Client: The target is a surface-adhesin E family protein from Kingella, possibly just one domain of it: MKKLSVLLCLLGLSGTGWAESLIIIGITNDGVLYGDLSSRTPNRAWFVYNYTKPQKLPFNPRKFYTQVKFYVEINCSTRQLAILTSISYSRSGRVIDNQTPQYPQLSYVTPGTWGEDMYQFVCHSYPQ

My starting binder is a nanobody, numbered sequentially rather than by an antibody scheme: EVQLVESGGGLVQAGGSLRLSCVASGIEIFFHTMAWYRQPPGNERDWVATIALMRTEYADSVKGRFTVSRDNAKNTLYLQMNSLEPEDTATYYCWDNNNDIWGQGTLVTVSS

Structure prediction before any mutation:
Amino acid sequence: MKKLSVLLCLLGLSGTGWAESLIIIGITNDGVLYGDLSSRTPNRAWFVYNYTKPQKLPFNPRKFYTQVKFYVEINCSTRQLAILTSISYSRSGRVIDNQTPQYPQLSYVTPGTWGEDMYQFVCHSYPQ
Amino acid sequence: EVQLVESGGGLVQAGGSLRLSCVASGIEIFFHTMAWYRQPPGNERDWVATIALMRTEYADSVKGRFTVSRDNAKNTLYLQMNSLEPEDTATYYCWDNNNDIWGQGTLVTVSS
């Protein structure tokens, strides 16, 4: 599945997003990536990744998750991002795992990857 | 199509270090649970380490000596192996839990 260009919807027009504040920013072979408009600041936003199939939690294989929500900080001038928090949810919406590292790792945004989709969502779709 | 290609194995003396790489294509490894397994000669495949989002876990036998990591920009999973022992001799495999896909493996031999 190829990446889909994200369009900001006005007057009730929307892409393939299902929540009022979530819009599709990328599609992969095994999931859909969303940006959360209501959480967006000049350098941060929540993102959601929905898997097409349930995923086993490797540290407790009796538990499954279908969705990960994560909070990302992006430096728009240096094209670096850091994931501040990640939360995994079951199909019923229960929290299965929740991680907030004390020292988040920086990654460079690479064109053609999920990081570019997040970068565009925060940095090029937000008025400065 | 998902592919995993391991590299970096070889012969090393006890006490030495190696870094294994697993280059992935057809997936974004950040969104997947990725793991290293090893198969000692004549034995079954044993779990070594797992990375899932921001969480890592290690088998007791390697804890403190091995570190799993990934470089999302290169879509590559790493296993840094320090203080190697002859008991670490095995073929090491990269595994994508989400797709149940294995690499072909890379042989590590630790001599005394």
């Amino acid at each position: 599945m190829k990446k889909l260009s994200v369009l900001l919807c006005l007057l009730g027009l929307s892409g393939t997003g299902w929540a009022e504040s979530l819009i599709i920013i990328g599609i992969t072979n095994d999931g859909v990536l969303y940006g959360d408009l209501s959480s967006r600041t000049p350098n941060r936003a929540w993102f959601v990744y929905n898997y097409t199939k349930p995923q086993k939690l490797p540290f407790n294989p009796r538990k499954f998750y279908t969705q990960v929500k994560f909070y990302v900080e992006i430096n728009c001038s240096t094209r670096q991002l850091a994931i501040l928090t990640s939360i995994s949810y079951s199909r019923s919406g229960r929290v299965i795992d929740n991680q907030t590292p004390q020292y988040p790792q920086l990654s460079y945004v690479t064109p053609g990857t999920w990081g570019e989709d997040m970068y565009q969502f925060v940095c090029h779709s937000y008025p400065q | 199509e998902v592919q995993l290609v391991e590299s970096g194995g070889g012969l090393v003396q006890a006490g030495g270090s190696l870094r294994l790489s697993c280059v992935a294509s057809g997936i974004e490894i950040f969104f997947h649970t990725m793991a290293w397994y090893r198969q000692p000669p004549g034995n079954e495949r044993d779990w070594v380490a797992t990375i899932a989002l921001m969480r890592t876990e290690y088998a007791d036998s390697v804890k403190g000596r091995f570190t799993v990591s990934r470089d999302n920009a290169k879509n590559t999973l790493y296993l840094q192996m320090n203080s190697l022992e002859p008991e670490d001799t095995a073929t090491y495999y990269c595994w994508d839990n989400n797709n149940d896909i294995w690499g072909q493996g890379t042989l590590v031999t630790v001599s005394s």

Where does it sit?

Consultant: On target strands bearing Y49, Y51, F70 and I83, helical W114, and loops carrying Q55, P58 and F59. All structures and outcomes here are computed, not measured. Each round changes binder residues and is compared with the parent sequence, the best design so far.

Client: Take E28D+M54L. In CDR1, E28 rests on target W114; in CDR2, M54 meets target I83, S86 and P101. I need something at least as good as the parent sequence. Does this clear that bar?

Consultant: No, it is predicted to fall short. L54 adds target T85 and Q99, but D28 only grazes W114, and binder G26 loses its backbone hydrogen bond to target N29. Weaker CDR1 contact may outweigh the gain, though neither replacement is isolated.

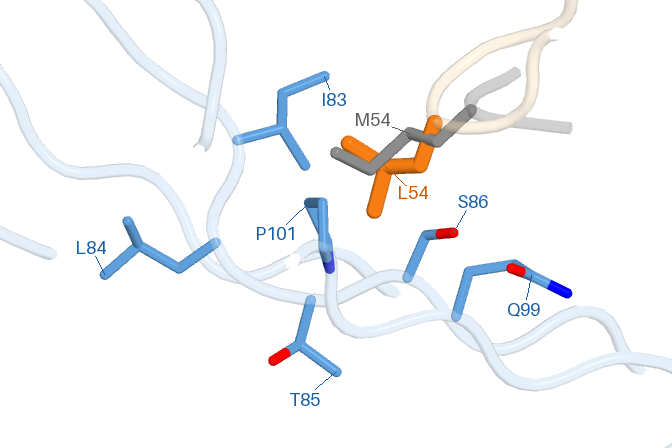
M54L near target I83, T85, S86, Q99 and P101, with the old side chain gray, the new one orange and target residues blue. Dashes in these pictures mark polar contacts in a single prediction; the discussion ignores those that don't recur across predictions.

Client: A52 in CDR2 lies against target P58. With A52P, does the binder become less sticky?

Consultant: Yes, less sticky in the prediction, with no reliable placement. Proline restricts the backbone and may distort this loop.

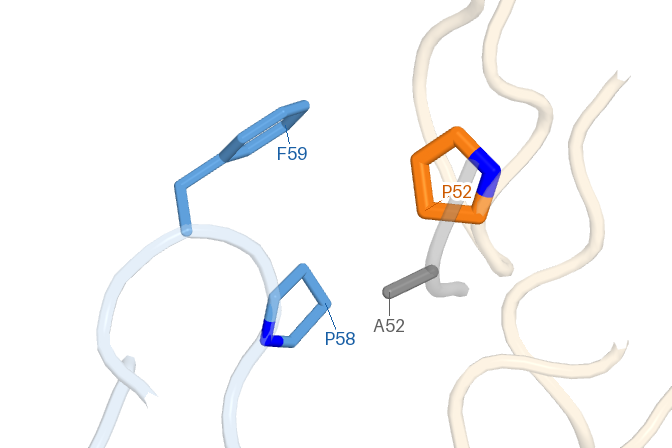
A52P beside target P58 and F59.

Client: R55 in CDR2 touches target F59 and Q99 and forms a salt bridge with target D97. Is R55K enhancing, neutral or detrimental for affinity?

Consultant: Neutral, as modelled, so the parent sequence stays. The binder shifts, and lysine merely brushes Q99, without the salt bridge. New hydrogen bonds from binder I27 and E28 to target N29 may compensate.

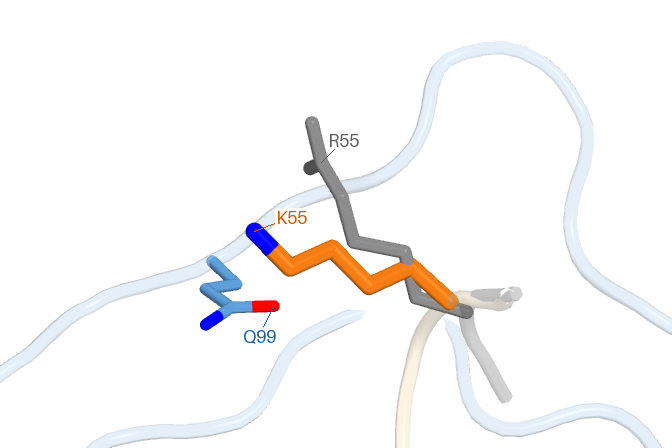
R55K near target Q99, with the old binder laid onto the new pose.

Client: Now G26I+F30G+E57P. G26's backbone bonds to target N29, F30 in CDR1 nestles against target F70, I83 and W114, and E57 in CDR2 touches target F59. Does this meet the bar?

Consultant: No, it is predicted to fall far short, without a trustworthy pose. Glycine removes a large hydrophobic side chain, while isoleucine and proline constrain the backbone; any could contribute.

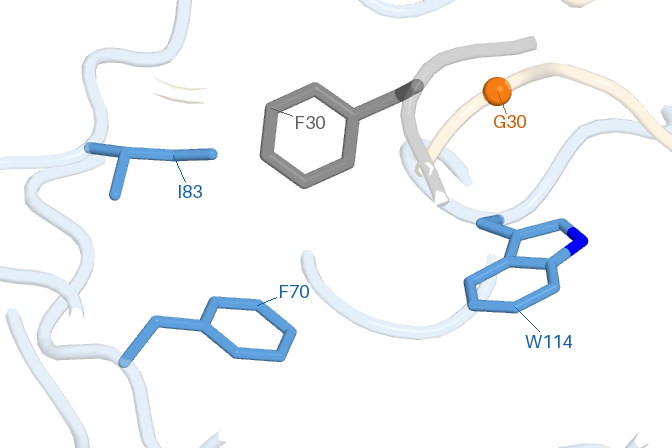
F30G beside target F70, I83 and W114.

Client: F30M alters only that ring against target F70, I83 and W114. Less sticky?

Consultant: Yes, much less by prediction, and the placement is uncertain. Flexible methionine may not hold the patch as the ring does, at least in this parent sequence.

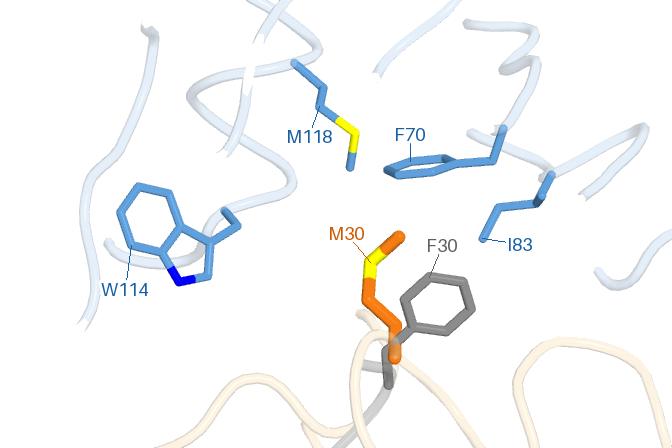
F30M near target F70, I83, W114 and M118.

Client: N98 in CDR3 lies against target Q55 and hydrogen-bonds to it. How would you classify N98K?

Consultant: Strongly detrimental in the model, which finds no dependable arrangement. A long, charged side chain probably fits poorly where a short, neutral one bonded.

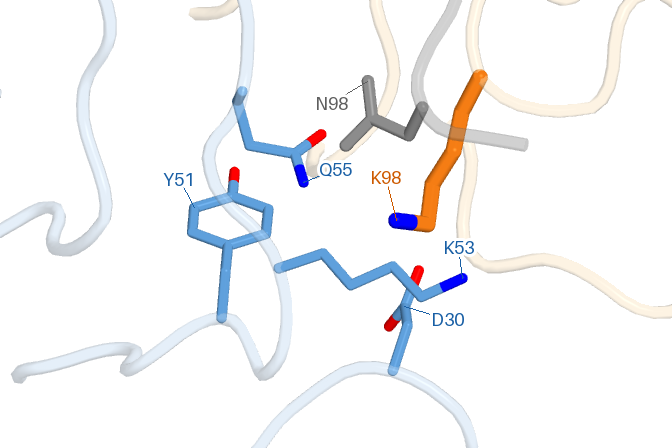
N98K among target D30, Y51, K53 and Q55.

Client: Consider E28D+N98T+N99A. E28 touches target W114, N98 bonds to target Q55, and N99 in CDR3 has no steady partner. Does it clear the bar?

Consultant: Yes, it is predicted to surpass it and becomes the parent sequence. D28 touches target T113 and W114 and bonds to W114's backbone, T98 keeps the Q55 bond, and A99 stays free. Binder F30 and F31 gain target M118 and L33 respectively. CDR1 may sit more snugly, but credit belongs to the combination: E28D also appeared in the opening round's weaker design.

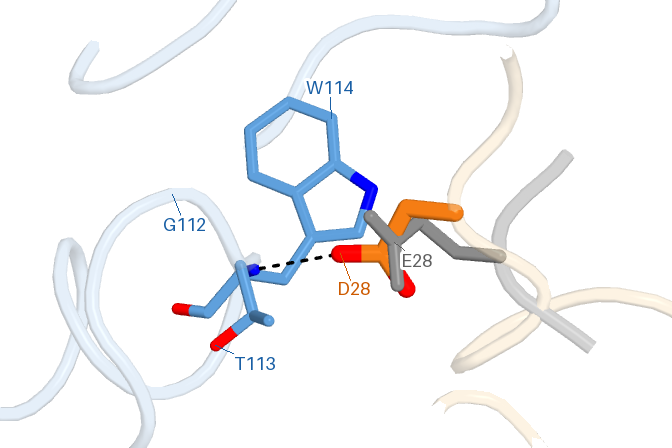
E28D beside target G112, T113 and W114.

Client: D28 now contacts target T113 and W114, bonding to the latter's backbone. Does D28S make the binder less sticky?

Consultant: Yes, that is the prediction. Serine scarcely reaches W114 and loses the hydrogen bond, probably because it is too short.

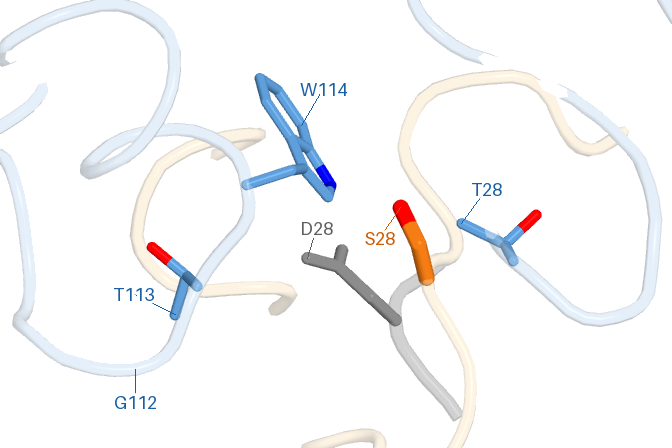
D28S near target T28, G112, T113 and W114.

Client: R55 touches target F59 and pairs with target D97, while T98 bonds to target Q55. Is R55K+T98S enhancing, neutral or detrimental?

Consultant: Severely detrimental, as computed, with no convincing pose. R55K alone was neutral earlier, so losing threonine's methyl group may matter, or this parent sequence may depend more on arginine.

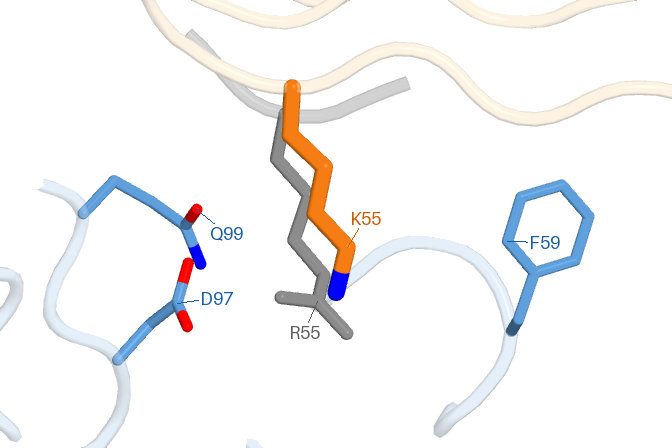
R55K near target F59, D97 and Q99.

Client: What about D28Q+T50M+R55N? D28 bonds to target W114's backbone, T50 in CDR2 touches target P58, and R55 contacts target F59 and D97. Is it at least as good?

Consultant: No, it is expected to fall short. Q28 bonds to the backbones of target G112 and W114, and M50 adds F59. However, N55 loses the salt bridge, and binder F31, H32 and A52 lose side-chain contact with target Y51, D30 and P58 respectively. Those losses plausibly outweigh the gains.

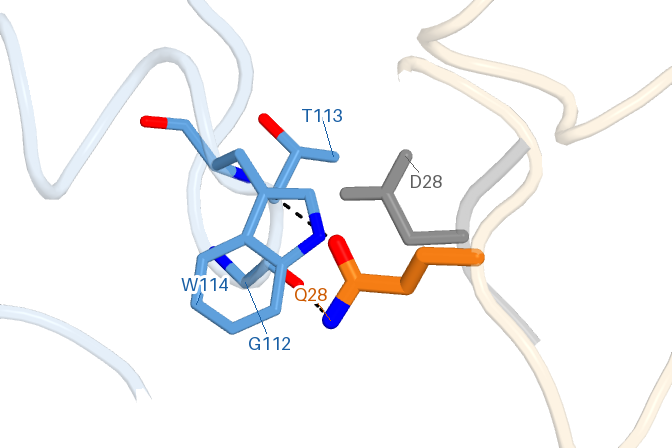
D28Q beside target G112, T113 and W114.

Client: M54 currently meets target I83, S86, Q99 and P101. With M54L alone, is the binder less sticky?

Consultant: No, it is predicted to be stickier, and this becomes the parent sequence. Leucine keeps those partners and adds target T85. Its branched shape probably fills this surface better, a benefit not apparent alongside E28D in the opening round.

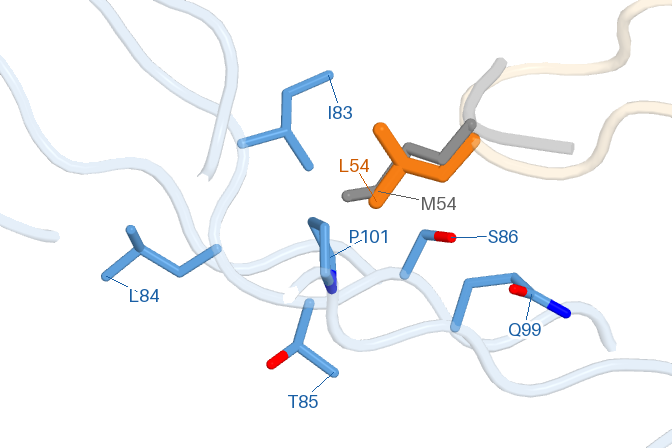
M54L against target I83, T85, S86, Q99 and P101.

Client: Please classify F30G+R55H+T98V. F30 contacts target F70, I83, W114 and M118; R55 meets target F59, D97 and Q99; T98 touches target D30 and bonds to target Q55.

Consultant: Highly detrimental by prediction, with no reliable placement. Hydrophobic bulk, a dependable positive charge and a hydrogen-bonding hydroxyl disappear together, so their effects cannot be separated.

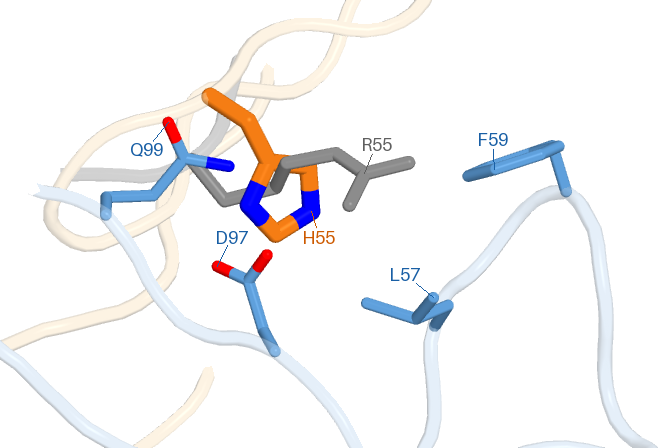
R55H near target L57, F59, D97 and Q99.

Client: In D28F+T50V+L53I, D28 starts out bonded to target W114's backbone, T50 touching target P58, and L53 in CDR2 against target V68 and I83. Does it reach the bar?

Consultant: No, it falls far short in the model. V50 adds target F59 and I53 adds target S86, but F28 lies against target G112 and T113 instead of W114, and binder F31 loses side-chain contact with target Y51. Phenylalanine's inability to make aspartate's hydrogen bond may contribute.

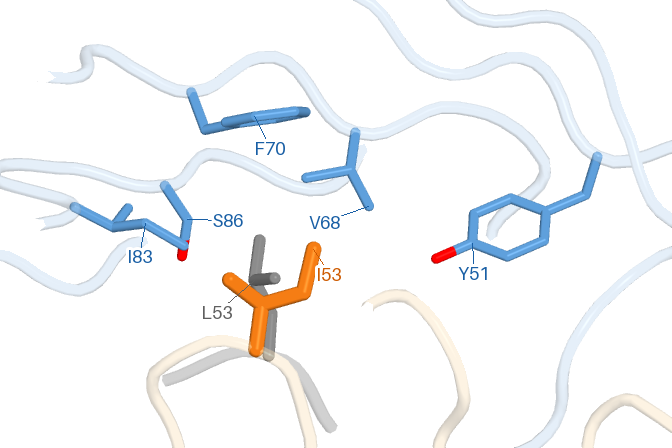
L53I among target Y51, V68, F70, I83 and S86.

Client: Next is F31W+A52Q+L54Y. F31 in CDR1 sits among target L33, Y49, Y51, F70 and W114, with a backbone bond to Y51. A52 skims target Y65, and L54 covers the surface around target I83 and P101. Less sticky?

Consultant: Yes, predicted to be far less sticky, with no credible pose. Every replacement is larger, so crowding is plausible.

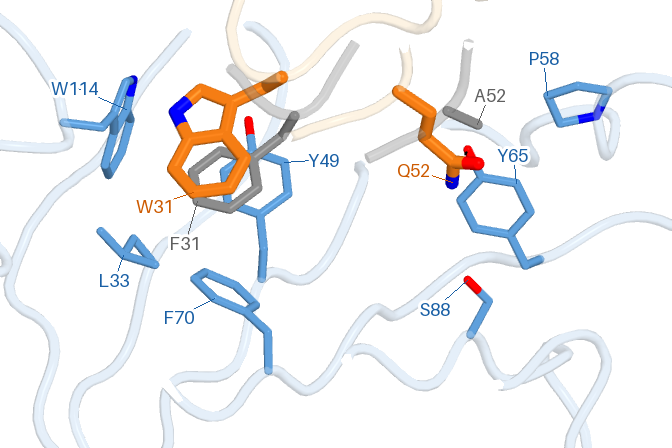
F31W and A52Q near target L33, Y49, P58, Y65, F70 and W114.

Client: F30 touches target F70, I83, W114 and M118, and L54 target I83, T85, S86, Q99 and P101. How does F30M+L54K classify?

Consultant: Strongly detrimental, as predicted, and the pose is unresolved. Lysine brings charge to a largely nonpolar contact, a likely cost, although F30M also fared badly alone.

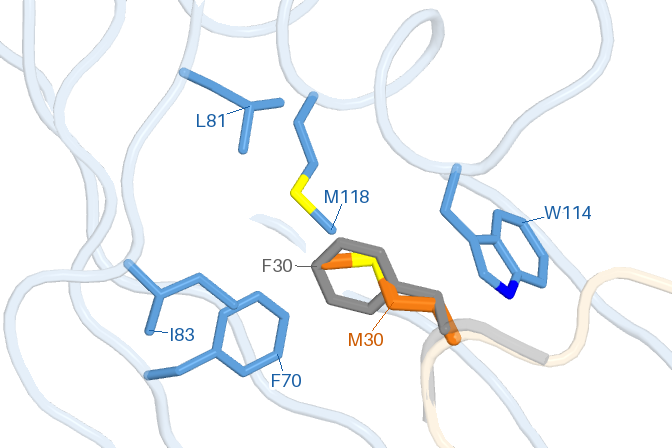
F30M near target F70, L81, I83, W114 and M118.

Client: For L53A+L54S+T98I, L53 touches target V68 and I83, L54 spans target I83 to P101, and T98 bonds to target Q55. Does it clear the bar?

Consultant: No, it is predicted to miss widely and has no trustworthy placement. Shrinking both leucines probably leaves gaps, and isoleucine cannot supply threonine's side-chain hydrogen bond.

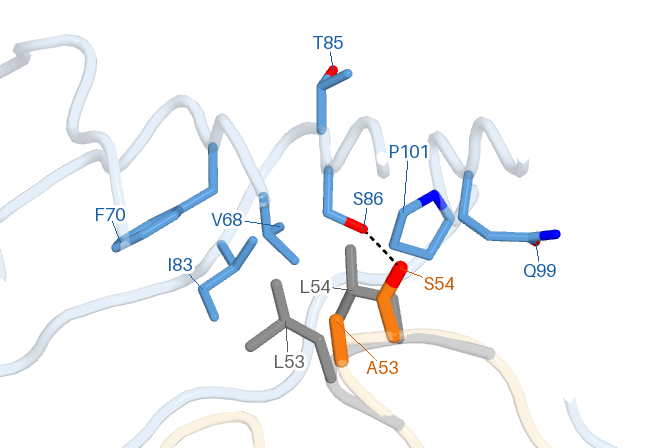
L54S and L53A near target V68, F70, I83, S86 and P101.

Client: Take F30M+N97Q. F30 contacts target F70, I83, W114 and M118, while N97 in CDR3 just brushes target K56. Does the binder become less sticky?

Consultant: No, it becomes stickier in the prediction, making this the parent sequence. M30 retains W114 and M118, and Q97 still only grazes K56. These contacts do not explain the gain. Given its earlier results, methionine's effect appears to depend on the surrounding sequence.

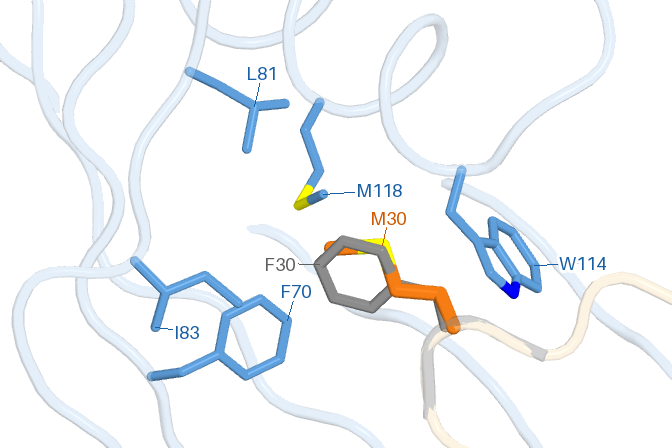
F30M beside target F70, L81, I83, W114 and M118.

Client: D28 rests on target W114 and bonds to its backbone. Is D28P enhancing, neutral or detrimental?

Consultant: Detrimental, as computed. Proline touches target T28 and W114 but loses the hydrogen bond, and binder T33 loses its bond to target Y65. Nonpolar contact apparently cannot replace them.

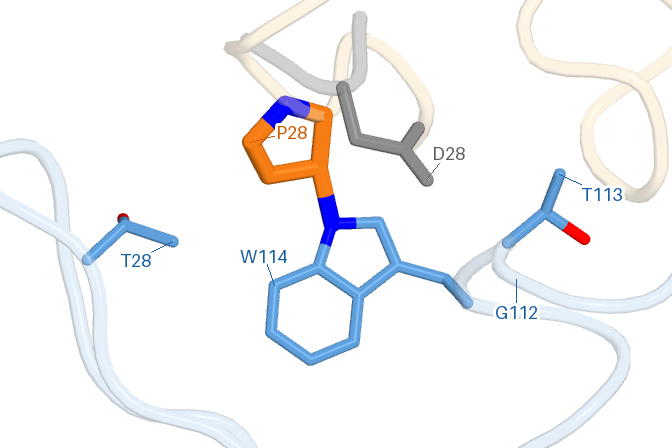
D28P near target T28, G112, T113 and W114.

Client: T33 in CDR1 hydrogen-bonds to target Y65. Does T33N match the parent sequence?

Consultant: Yes, and it is predicted to surpass it, so it is kept. N33 retains the Y65 bond and adds one to target K56's backbone, while binder L53 gains target V68. The amide, both donor and acceptor, probably bridges partners that threonine could not.

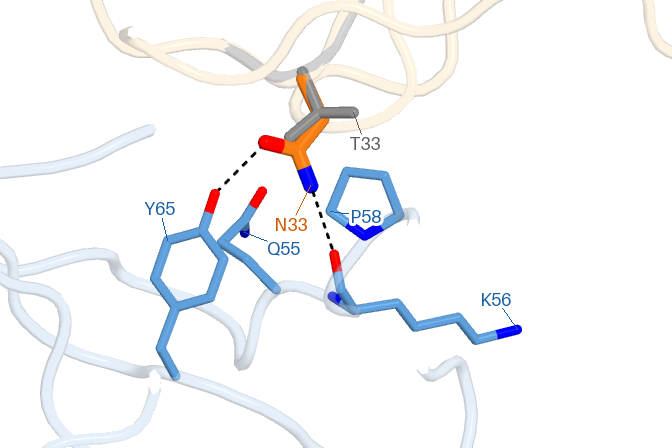
T33N among target Q55, K56, P58 and Y65.

Client: Which design is best overall?

Consultant: That one, carrying E28D+F30M+T33N+M54L+N97Q+N98T+N99A. It is predicted to bind far better than the start, with a confidently modelled interface: EVQLVESGGGLVQAGGSLRLSCVASGIDIMFHNMAWYRQPPGNERDWVATIALLRTEYADSVKGRFTVSRDNAKNTLYLQMNSLEPEDTATYYCWDQTADIWGQGTLVTVSS

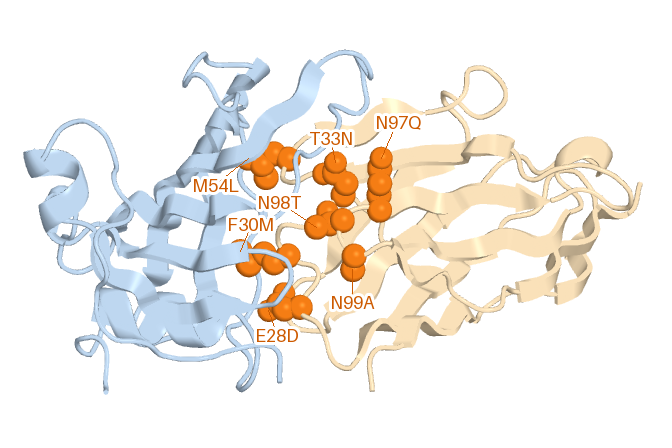
The final complex, with the target pale blue, the binder pale orange and side chains that differ from the start as orange spheres.

Client: So what does this target want from a binder?

Consultant: The predictions favor a hydrophobic center with well-placed hydrogen bonds around it. Binder F31 sits among target L33, Y49, F70 and W114, although it is never varied alone. Position 30 suits a sizeable nonpolar residue against target W114 and M118, with methionine succeeding only in the later sequence containing Q97. Leucines at binder 53 and 54 cover target V68, I83 and P101.

Around these, the models favor binder D28 bonding to target W114's backbone, N33 bridging target K56 and Y65, and a short, polar T98 at target Q55. Binder R55 pairs with target D97, though lysine is tolerated in the starting sequence.

They disfavor proline at binder 28 or 52, serine at 28 and lysine at 98. Combinations that strip hydrophobic bulk, enlarge several central residues or put charge at 54 also fare badly. Extra contacts alone do not guarantee a predicted gain, and a replacement's effect can reverse with the sequence around it.